# Side-chain swaps in an antibody against a SWIM-type domain protein

Target, a SWIM-type domain-containing protein from Morganellaceae: MRVMKVYCPVCGEQATIRKIQMEGVDNIPHIYCSCNDFECGHTYMLTLTFSHTIQPSNLKSASNQPILPL

Starting antibody Fv: VH: QVQLVQSGAEVKKPGSSVKVSCKVSGGSVRILYLNWVRQAPGQGLEWMGRILPIRGVINYAQKFQGRVTITADESTSTAYMELSSLRSEDTAVYYCARREIGEGLAIWGQGTMVTVSS VL: DIQMTQSPSSLSASVGDRVTITCQASQDVSDYLNWYQHKPGKAPNLLISDADDLVTGVPSRFSGSGSGTHFTFTISSLQPEDIATYYCQHSLGGYPWTFGQGTKLEIK

The predicted pose of the binder on its target:
Amino acid sequence: MRVMKVYCPVCGEQATIRKIQMEGVDNIPHIYCSCNDFECGHTYMLTLTFSHTIQPSNLKSASNQPILPL
Amino acid sequence: QVQLVQSGAEVKKPGSSVKVSCKVSGGSVRILYLNWVRQAPGQGLEWMGRILPIRGVINYAQKFQGRVTITADESTSTAYMELSSLRSEDTAVYYCARREIGEGLAIWGQGTMVTVSS
Amino acid sequence: DIQMTQSPSSLSASVGDRVTITCQASQDVSDYLNWYQHKPGKAPNLLISDADDLVTGVPSRFSGSGSGTHFTFTISSLQPEDIATYYCQHSLGGYPWTFGQGTKLEIK
Repeated sequence: MRVMKVYCPVCGEQATIRKIQMEGVDNIPHIYCSCNDFECGHTYMLTLTFSHTIQPSNLKSASNQPILPL
Repeated sequence: QVQLVQSGAEVKKPGSSVKVSCKVSGGSVRILYLNWVRQAPGQGLEWMGRILPIRGVINYAQKFQGRVTITADESTSTAYMELSSLRSEDTAVYYCARREIGEGLAIWGQGTMVTVSS
Repeated sequence: DIQMTQSPSSLSASVGDRVTITCQASQDVSDYLNWYQHKPGKAPNLLISDADDLVTGVPSRFSGSGSGTHFTFTISSLQPEDIATYYCQHSLGGYPWTFGQGTKLEIK
């Protein structure tokens, strides 16, 4: 599946992405969603943020240290 | 891990009612629709209805409208399905089931056999 | 309500065979279609979500495809433990969920 899907965290039904806004000093995507189930009626916002490194970067900073995630 | 544990088998007479319980452990009964599905002998799976307690939403399949009542008790983390005016064709295994987010019905109770006979 | 029609209703195949089951929806369900395996005495087991997303822990010989109204479920190489009845089920929001009538798979 290549299309990003979102689901309502309250009822579990499919949701629709209404808009994506880049916000904050780190320009973090804010994804505004609405549940497709009218009776649930949940509207919510997700953010895409860095979680964790699986394998550290091989790149080095100007001070000869690994580049840390934002 | 979320688990769904159902009440035991029941034998009922035509015209009576049955109430099957489904206890949610390892999670909340309040969120994510809890569904009821049955299978009569020699028949396929049949969706009966669902409940979302946090929003007070209950939906029934049209076939069961008027005979089925789905409820939840948050204090015991238990959902109930009651089917009234039982007929022999209501003999079936009754399941509760819930999705994981982003999946179909991933979590199923063990099933409750309900036999309707005179 | 959305009717789900599976084909065939039953089939018999040999170990190692490629098995294909189809599911037709009476109206567009996008890719919100799930596949289940059901063995006697056990609860149904979810194999595939959203047409083609294999559930974690399900063997890779199981696959699905399709969108809209026509869907296909495939077992690439049938194993003895795959004897079961298979069901499709749509999960389109705003409609009562319905299951196909099932496909009984036997091994000859």

The site lies in target loops, spanning R2, K5, Y7 through Q14, N36, D37, E39, C40 and H42. Numbering is sequential along each chain, and antibody residues are marked heavy-chain or light-chain.

However plausible they seem, all structures and binding effects here are computed, not measured. Each variant is made from, and compared with, the best design so far, called the template.

## Variant 1

Problem: What does heavy-chain I31Y in CDR-H1 do together with light-chain Y32N in CDR-L1?

Solution: The pair is computed to be unfavorable. In the template, the isoleucine rests against target V10 and the tyrosine against target Q14. The variant has no reliable pose, so the cause remains open.

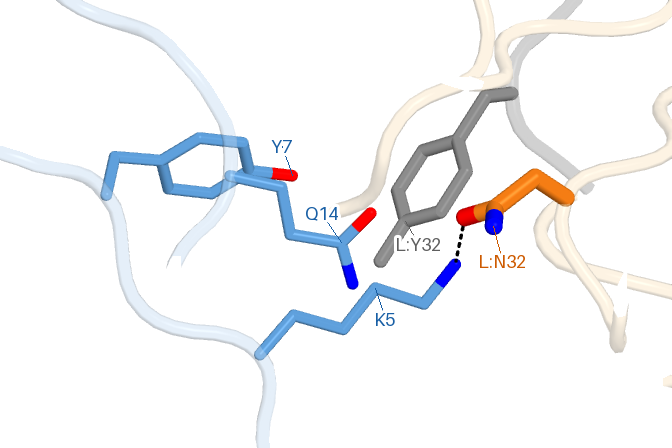
Light-chain Y32N near target K5, Y7 and Q14, with the old side chain gray, the new one orange and target residues blue. Dashes in these pictures mark polar contacts in a single prediction; the text counts only contacts that most of the models share.

## Variant 2

Problem: How does heavy-chain N59K in CDR-H2 fare with light-chain W97N in CDR-L3?

Solution: This variant scores below the template. The original asparagine hydrogen-bonds to target E39, and the tryptophan grazes target E13. Lysine might seem suited to E39, but there is no dependable structure to show a pairing.

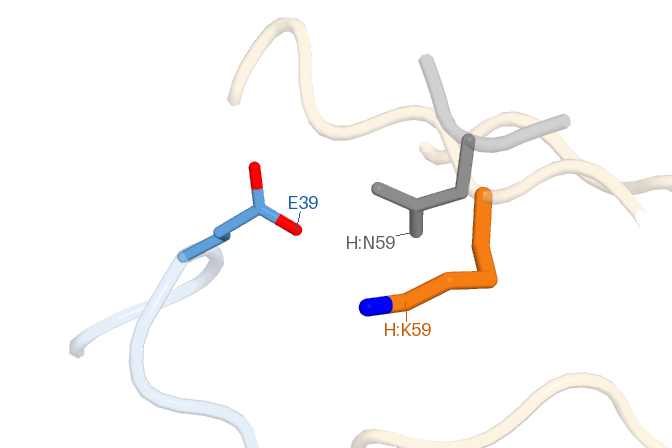
Heavy-chain N59K near target E39, with the variant overlaid on the template's pose.

## Variant 3

Problem: What follows from light-chain G93P in CDR-L3?

Solution: The swap is predicted to stabilize the complex and enters the template. Glycine's backbone hydrogen bond to target Q14 gives way to proline packing against target E13 and N36, and heavy-chain R99 gains packing with E13. The added surface probably outweighs the lost bond.

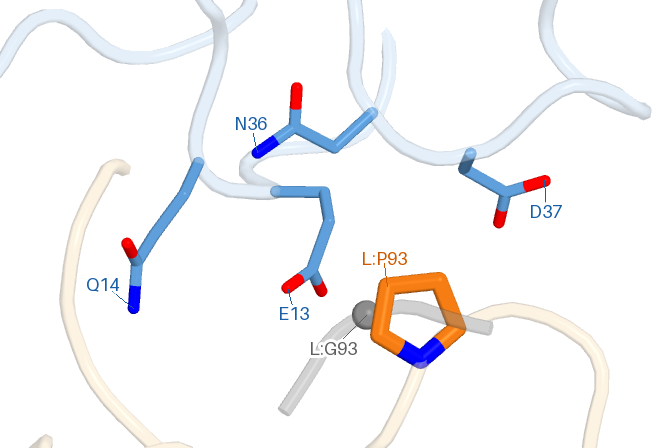
Light-chain G93P with target E13, Q14, N36 and D37.

## Variant 4

Problem: What is the effect of heavy-chain G102I in CDR-H3?

Solution: A weaker binder is expected. Glycine forms a backbone hydrogen bond with target G12, whereas isoleucine finds no lasting contact. Heavy-chain R99 also loses its hold on G12, despite gains elsewhere. The close backbone approach may leave no room for a branched side chain.

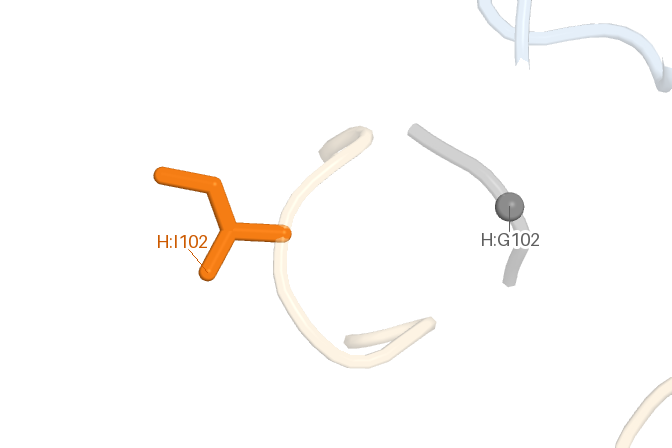
Heavy-chain G102I, with the template overlaid on the new pose and no target residue close enough to draw.

## Variant 5

Problem: How does heavy-chain L52F/I54V in CDR-H2 compare with the template?

Solution: It scores below it. The leucine nestles against target V10, C11 and C40, while the isoleucine only brushes V10. Phenylalanine may be too bulky, but the variant cannot be placed reliably and neither swap is isolated.

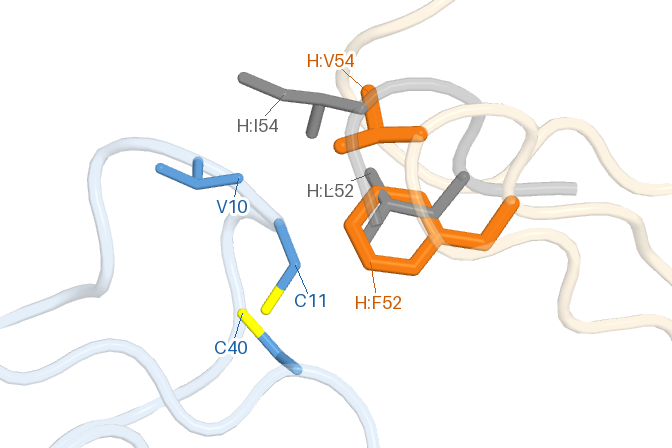
Heavy-chain L52F/I54V with target V10, C11 and C40.

## Variant 6

Problem: What does light-chain S91H do in CDR-L3?

Solution: It is computed to be favorable and is carried forward. Serine hardly reaches target E13, whereas histidine hydrogen-bonds to it, probably thanks to its greater length. Heavy-chain R50 also gains a salt bridge to target E39.

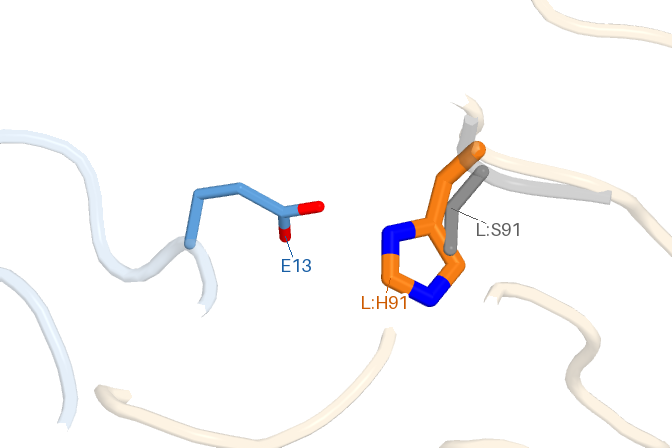
Light-chain S91H beside target E13.

## Variant 7

Problem: What happens with heavy-chain Y33D/G102P, in CDR-H1 and CDR-H3?

Solution: The variant is expected to be a far weaker binder. In the template, the tyrosine contacts target C11 and hydrogen-bonds to D37, and the glycine bonds to target G12. No trustworthy pose emerges, but aspartate could repel D37, and proline restricts the backbone and lacks an amide hydrogen.

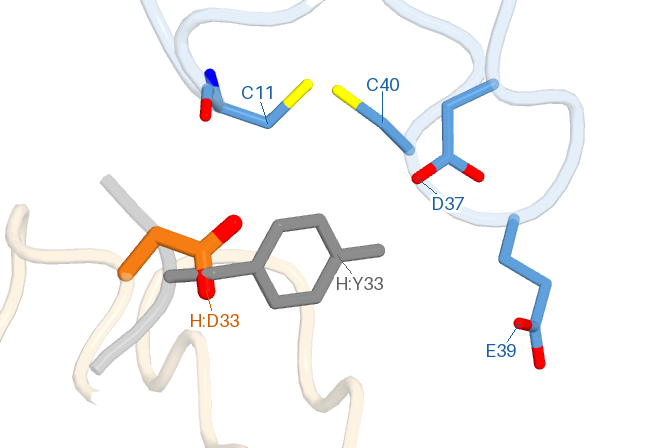
Heavy-chain Y33D overlaid on the template's pose, near target C11, D37, E39 and C40.

## Variant 8

Problem: How does heavy-chain I101M/G102A in CDR-H3 fare?

Solution: These swaps are predicted to destabilize the complex. Methionine keeps isoleucine's packing with target Y7 and P9 and adds C8, but alanine loses glycine's backbone bond to target G12. That loss, shared with variant 4, is the likelier cause.

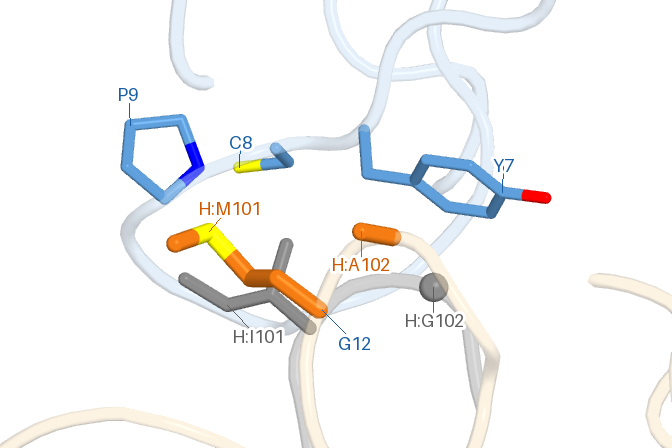
Heavy-chain I101M/G102A with target Y7, C8, P9 and G12.

## Variant 9

Problem: What follows from light-chain H91W in CDR-L3?

Solution: The variant scores far below the template. Tryptophan lies against target Y7, E13 and Q14 but forfeits histidine's hydrogen bond to E13. Among other shifts, heavy-chain R99 loses packing with target G12 and E13. The larger ring probably crowds this polar spot.

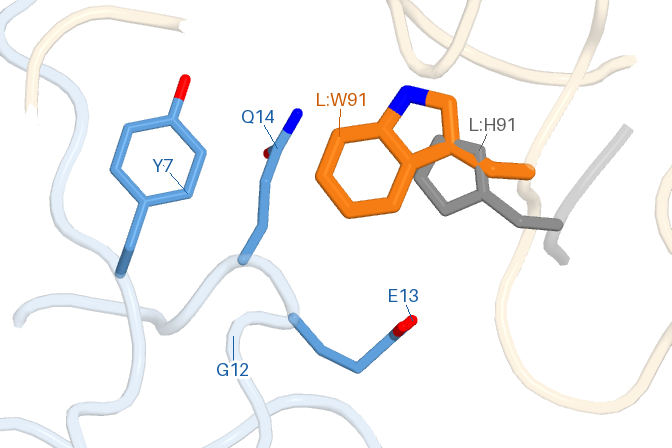
Light-chain H91W with target Y7, G12, E13 and Q14.

## Variant 10

Problem: What is the effect of heavy-chain R55Y/R99K, in CDR-H2 and CDR-H3?

Solution: A stronger binder is expected, and both swaps join the template. Tyrosine trades arginine's hydrogen bond to the target C40 backbone for one to H42, and extends its packing from C40 to V10 and H42. Lysine keeps the salt bridge to target E13 and adds a bond to the G12 backbone. Either swap could supply the gain.

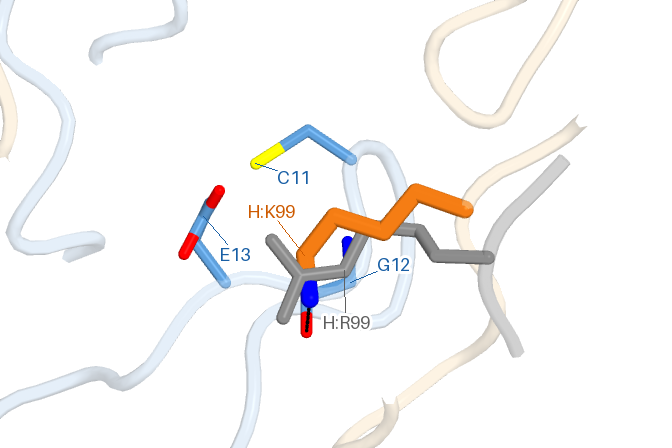
Heavy-chain R99K with target C11, G12 and E13.

## Variant 11

Problem: How does light-chain P93A in CDR-L3 compare?

Solution: It scores about level with the template, so proline stays. Packing moves from target N36 to D37 and F38, while heavy-chain R50 and K99 lose bonds to target D37 and G12, respectively. Either compact nonpolar side chain seems adequate.

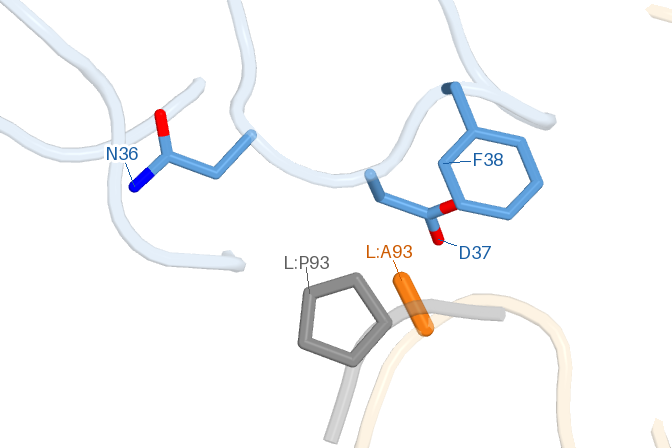
Light-chain P93A with target N36, D37 and F38.

## Variant 12

Problem: What does heavy-chain L32I/N59Y do, in CDR-H1 and CDR-H2?

Solution: The combination is computed to be unfavorable. Isoleucine retains the backbone bond to target V10 but loses leucine's packing with C11. Tyrosine leans on target E39 without asparagine's hydrogen bond, and heavy-chain R50 loses its salt bridges to target D37 and E39. Depriving these acids of partners may be costly.

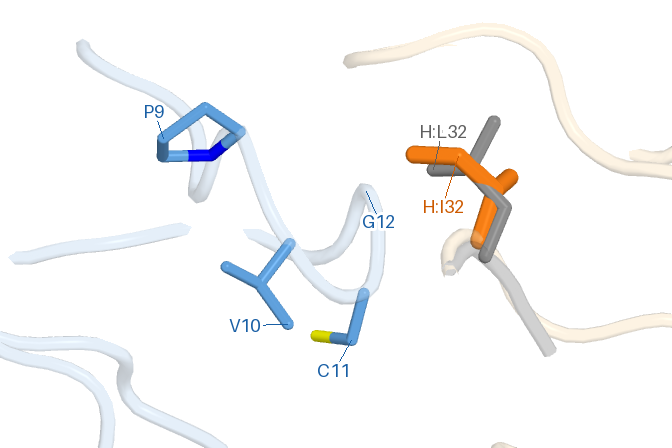
Heavy-chain L32I with target P9, V10, C11 and G12.

## Variant 13

Problem: What happens with heavy-chain K99R/E100Y in CDR-H3?

Solution: The pair is predicted to destabilize the complex. Arginine preserves the salt bridge to target E13 but lacks lysine's bond to the G12 backbone. Glutamate only skims G12, and tyrosine makes no persistent contact. Variant 11 loses the same bond without a net penalty, so contacts do not fully explain this result.

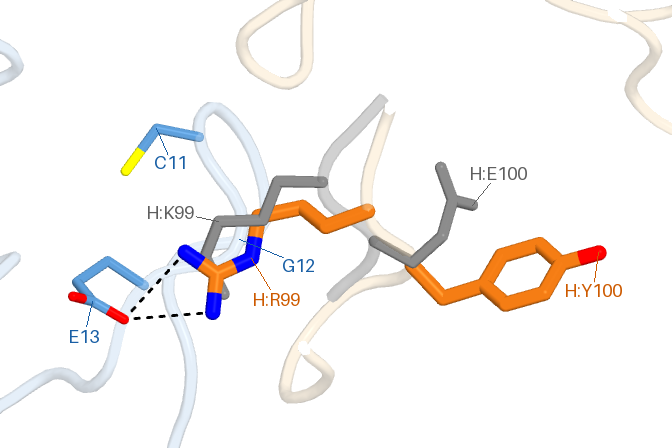
Heavy-chain K99R/E100Y with target C11, G12 and E13.

## Variant 14

Problem: How does heavy-chain Y33F in CDR-H1 fare?

Solution: The swap is computed to be roughly neutral, and tyrosine stays. Phenylalanine loses the hydrogen bond to target D37, yet still presses against C11 and D37 and adds E13. The ring appears to matter more than its hydroxyl.

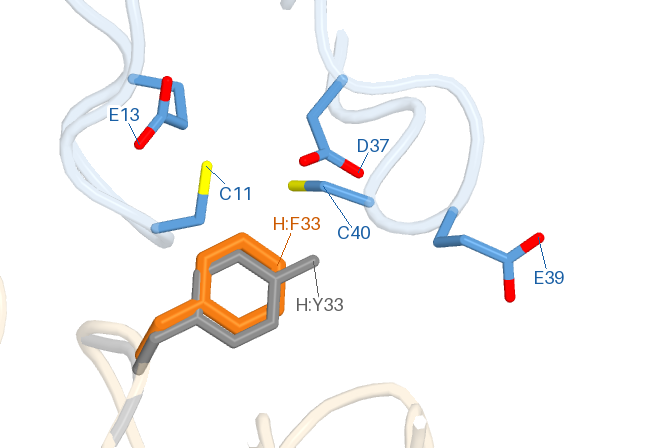
Heavy-chain Y33F with target C11, E13, D37, E39 and C40.

## Variant 15

Problem: What follows from heavy-chain L52I in CDR-H2?

Solution: It is predicted to destabilize the complex greatly. Leucine's contacts with target V10, C11 and C40 vanish, and heavy-chain I31 and L32 also let go of that patch. Isoleucine is equally large but branches nearer the backbone, suggesting that shape governs the fit.

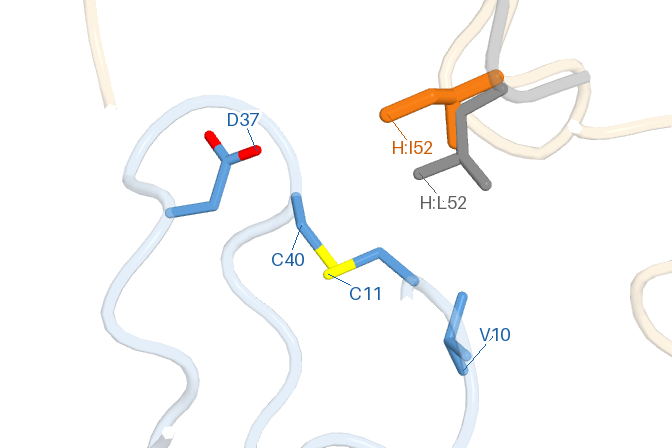
Heavy-chain L52I with target V10, C11, D37 and C40.

## Variant 16

Problem: What does heavy-chain L32G in CDR-H1 do with light-chain D31S in CDR-L1?

Solution: This variant is expected to be a weaker binder. Glycine keeps the backbone bond to target V10 but loses leucine's packing against C11. Serine gives up aspartate's salt bridge to target K5 and hydrogen bond to Q14. Both losses plausibly contribute.

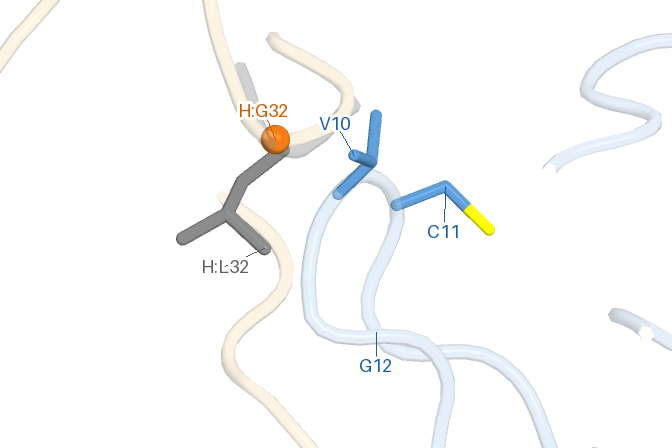
Heavy-chain L32G with target V10, C11 and G12.

## Variant 17

Problem: What is the effect of heavy-chain I101V in CDR-H3?

Solution: Predicted binding is about unchanged, and isoleucine stays. The shorter valine still touches target Y7 and G12 but no longer reaches P9, so that contact seems dispensable.

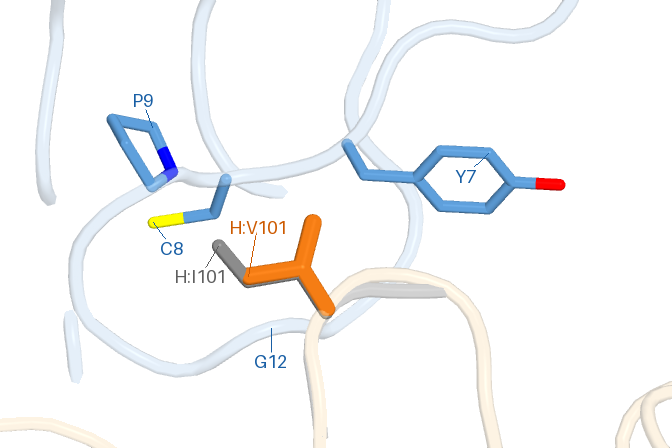
Heavy-chain I101V with target Y7, C8, P9 and G12.

## What the target wants

The best design is variant 10, carrying heavy-chain R55Y/R99K and light-chain S91H/G93P. It scores far above the start, and its interface is predicted with moderate confidence.

Final sequence: VH: QVQLVQSGAEVKKPGSSVKVSCKVSGGSVRILYLNWVRQAPGQGLEWMGRILPIYGVINYAQKFQGRVTITADESTSTAYMELSSLRSEDTAVYYCARKEIGEGLAIWGQGTMVTVSS VL: DIQMTQSPSSLSASVGDRVTITCQASQDVSDYLNWYQHKPGKAPNLLISDADDLVTGVPSRFSGSGSGTHFTFTISSLQPEDIATYYCQHHLPGYPWTFGQGTKLEIK

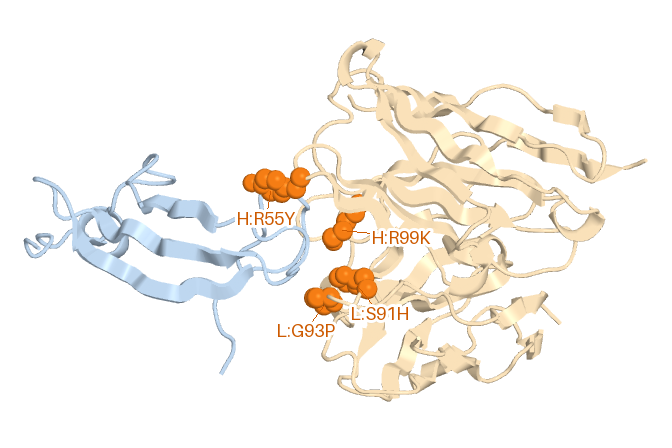
The final complex, with the target pale blue, the antibody pale orange and side chains that differ from the start as orange spheres.

Around target V10, C11 and C40, the predictions favor closely fitted packing: leucine at heavy-chain 52, an aromatic ring at 33 and, judging from paired swaps, leucine at 32 and tyrosine at 55. Near target Y7 and G12, they favor isoleucine or valine at heavy-chain 101 and glycine at 102.

The target's charged residues take polar partners in the model. Light-chain H91 and heavy-chain K99 meet E13, heavy-chain R50 and N59 serve the D37 and E39 patch, and light-chain aspartates meet R2 and K5. Light-chain 93 suits proline or alanine.

The predictions argue against isoleucine at heavy-chain 52, a side chain at heavy-chain 102 and tryptophan at light-chain 91, and, less certainly, against an acid at heavy-chain 33.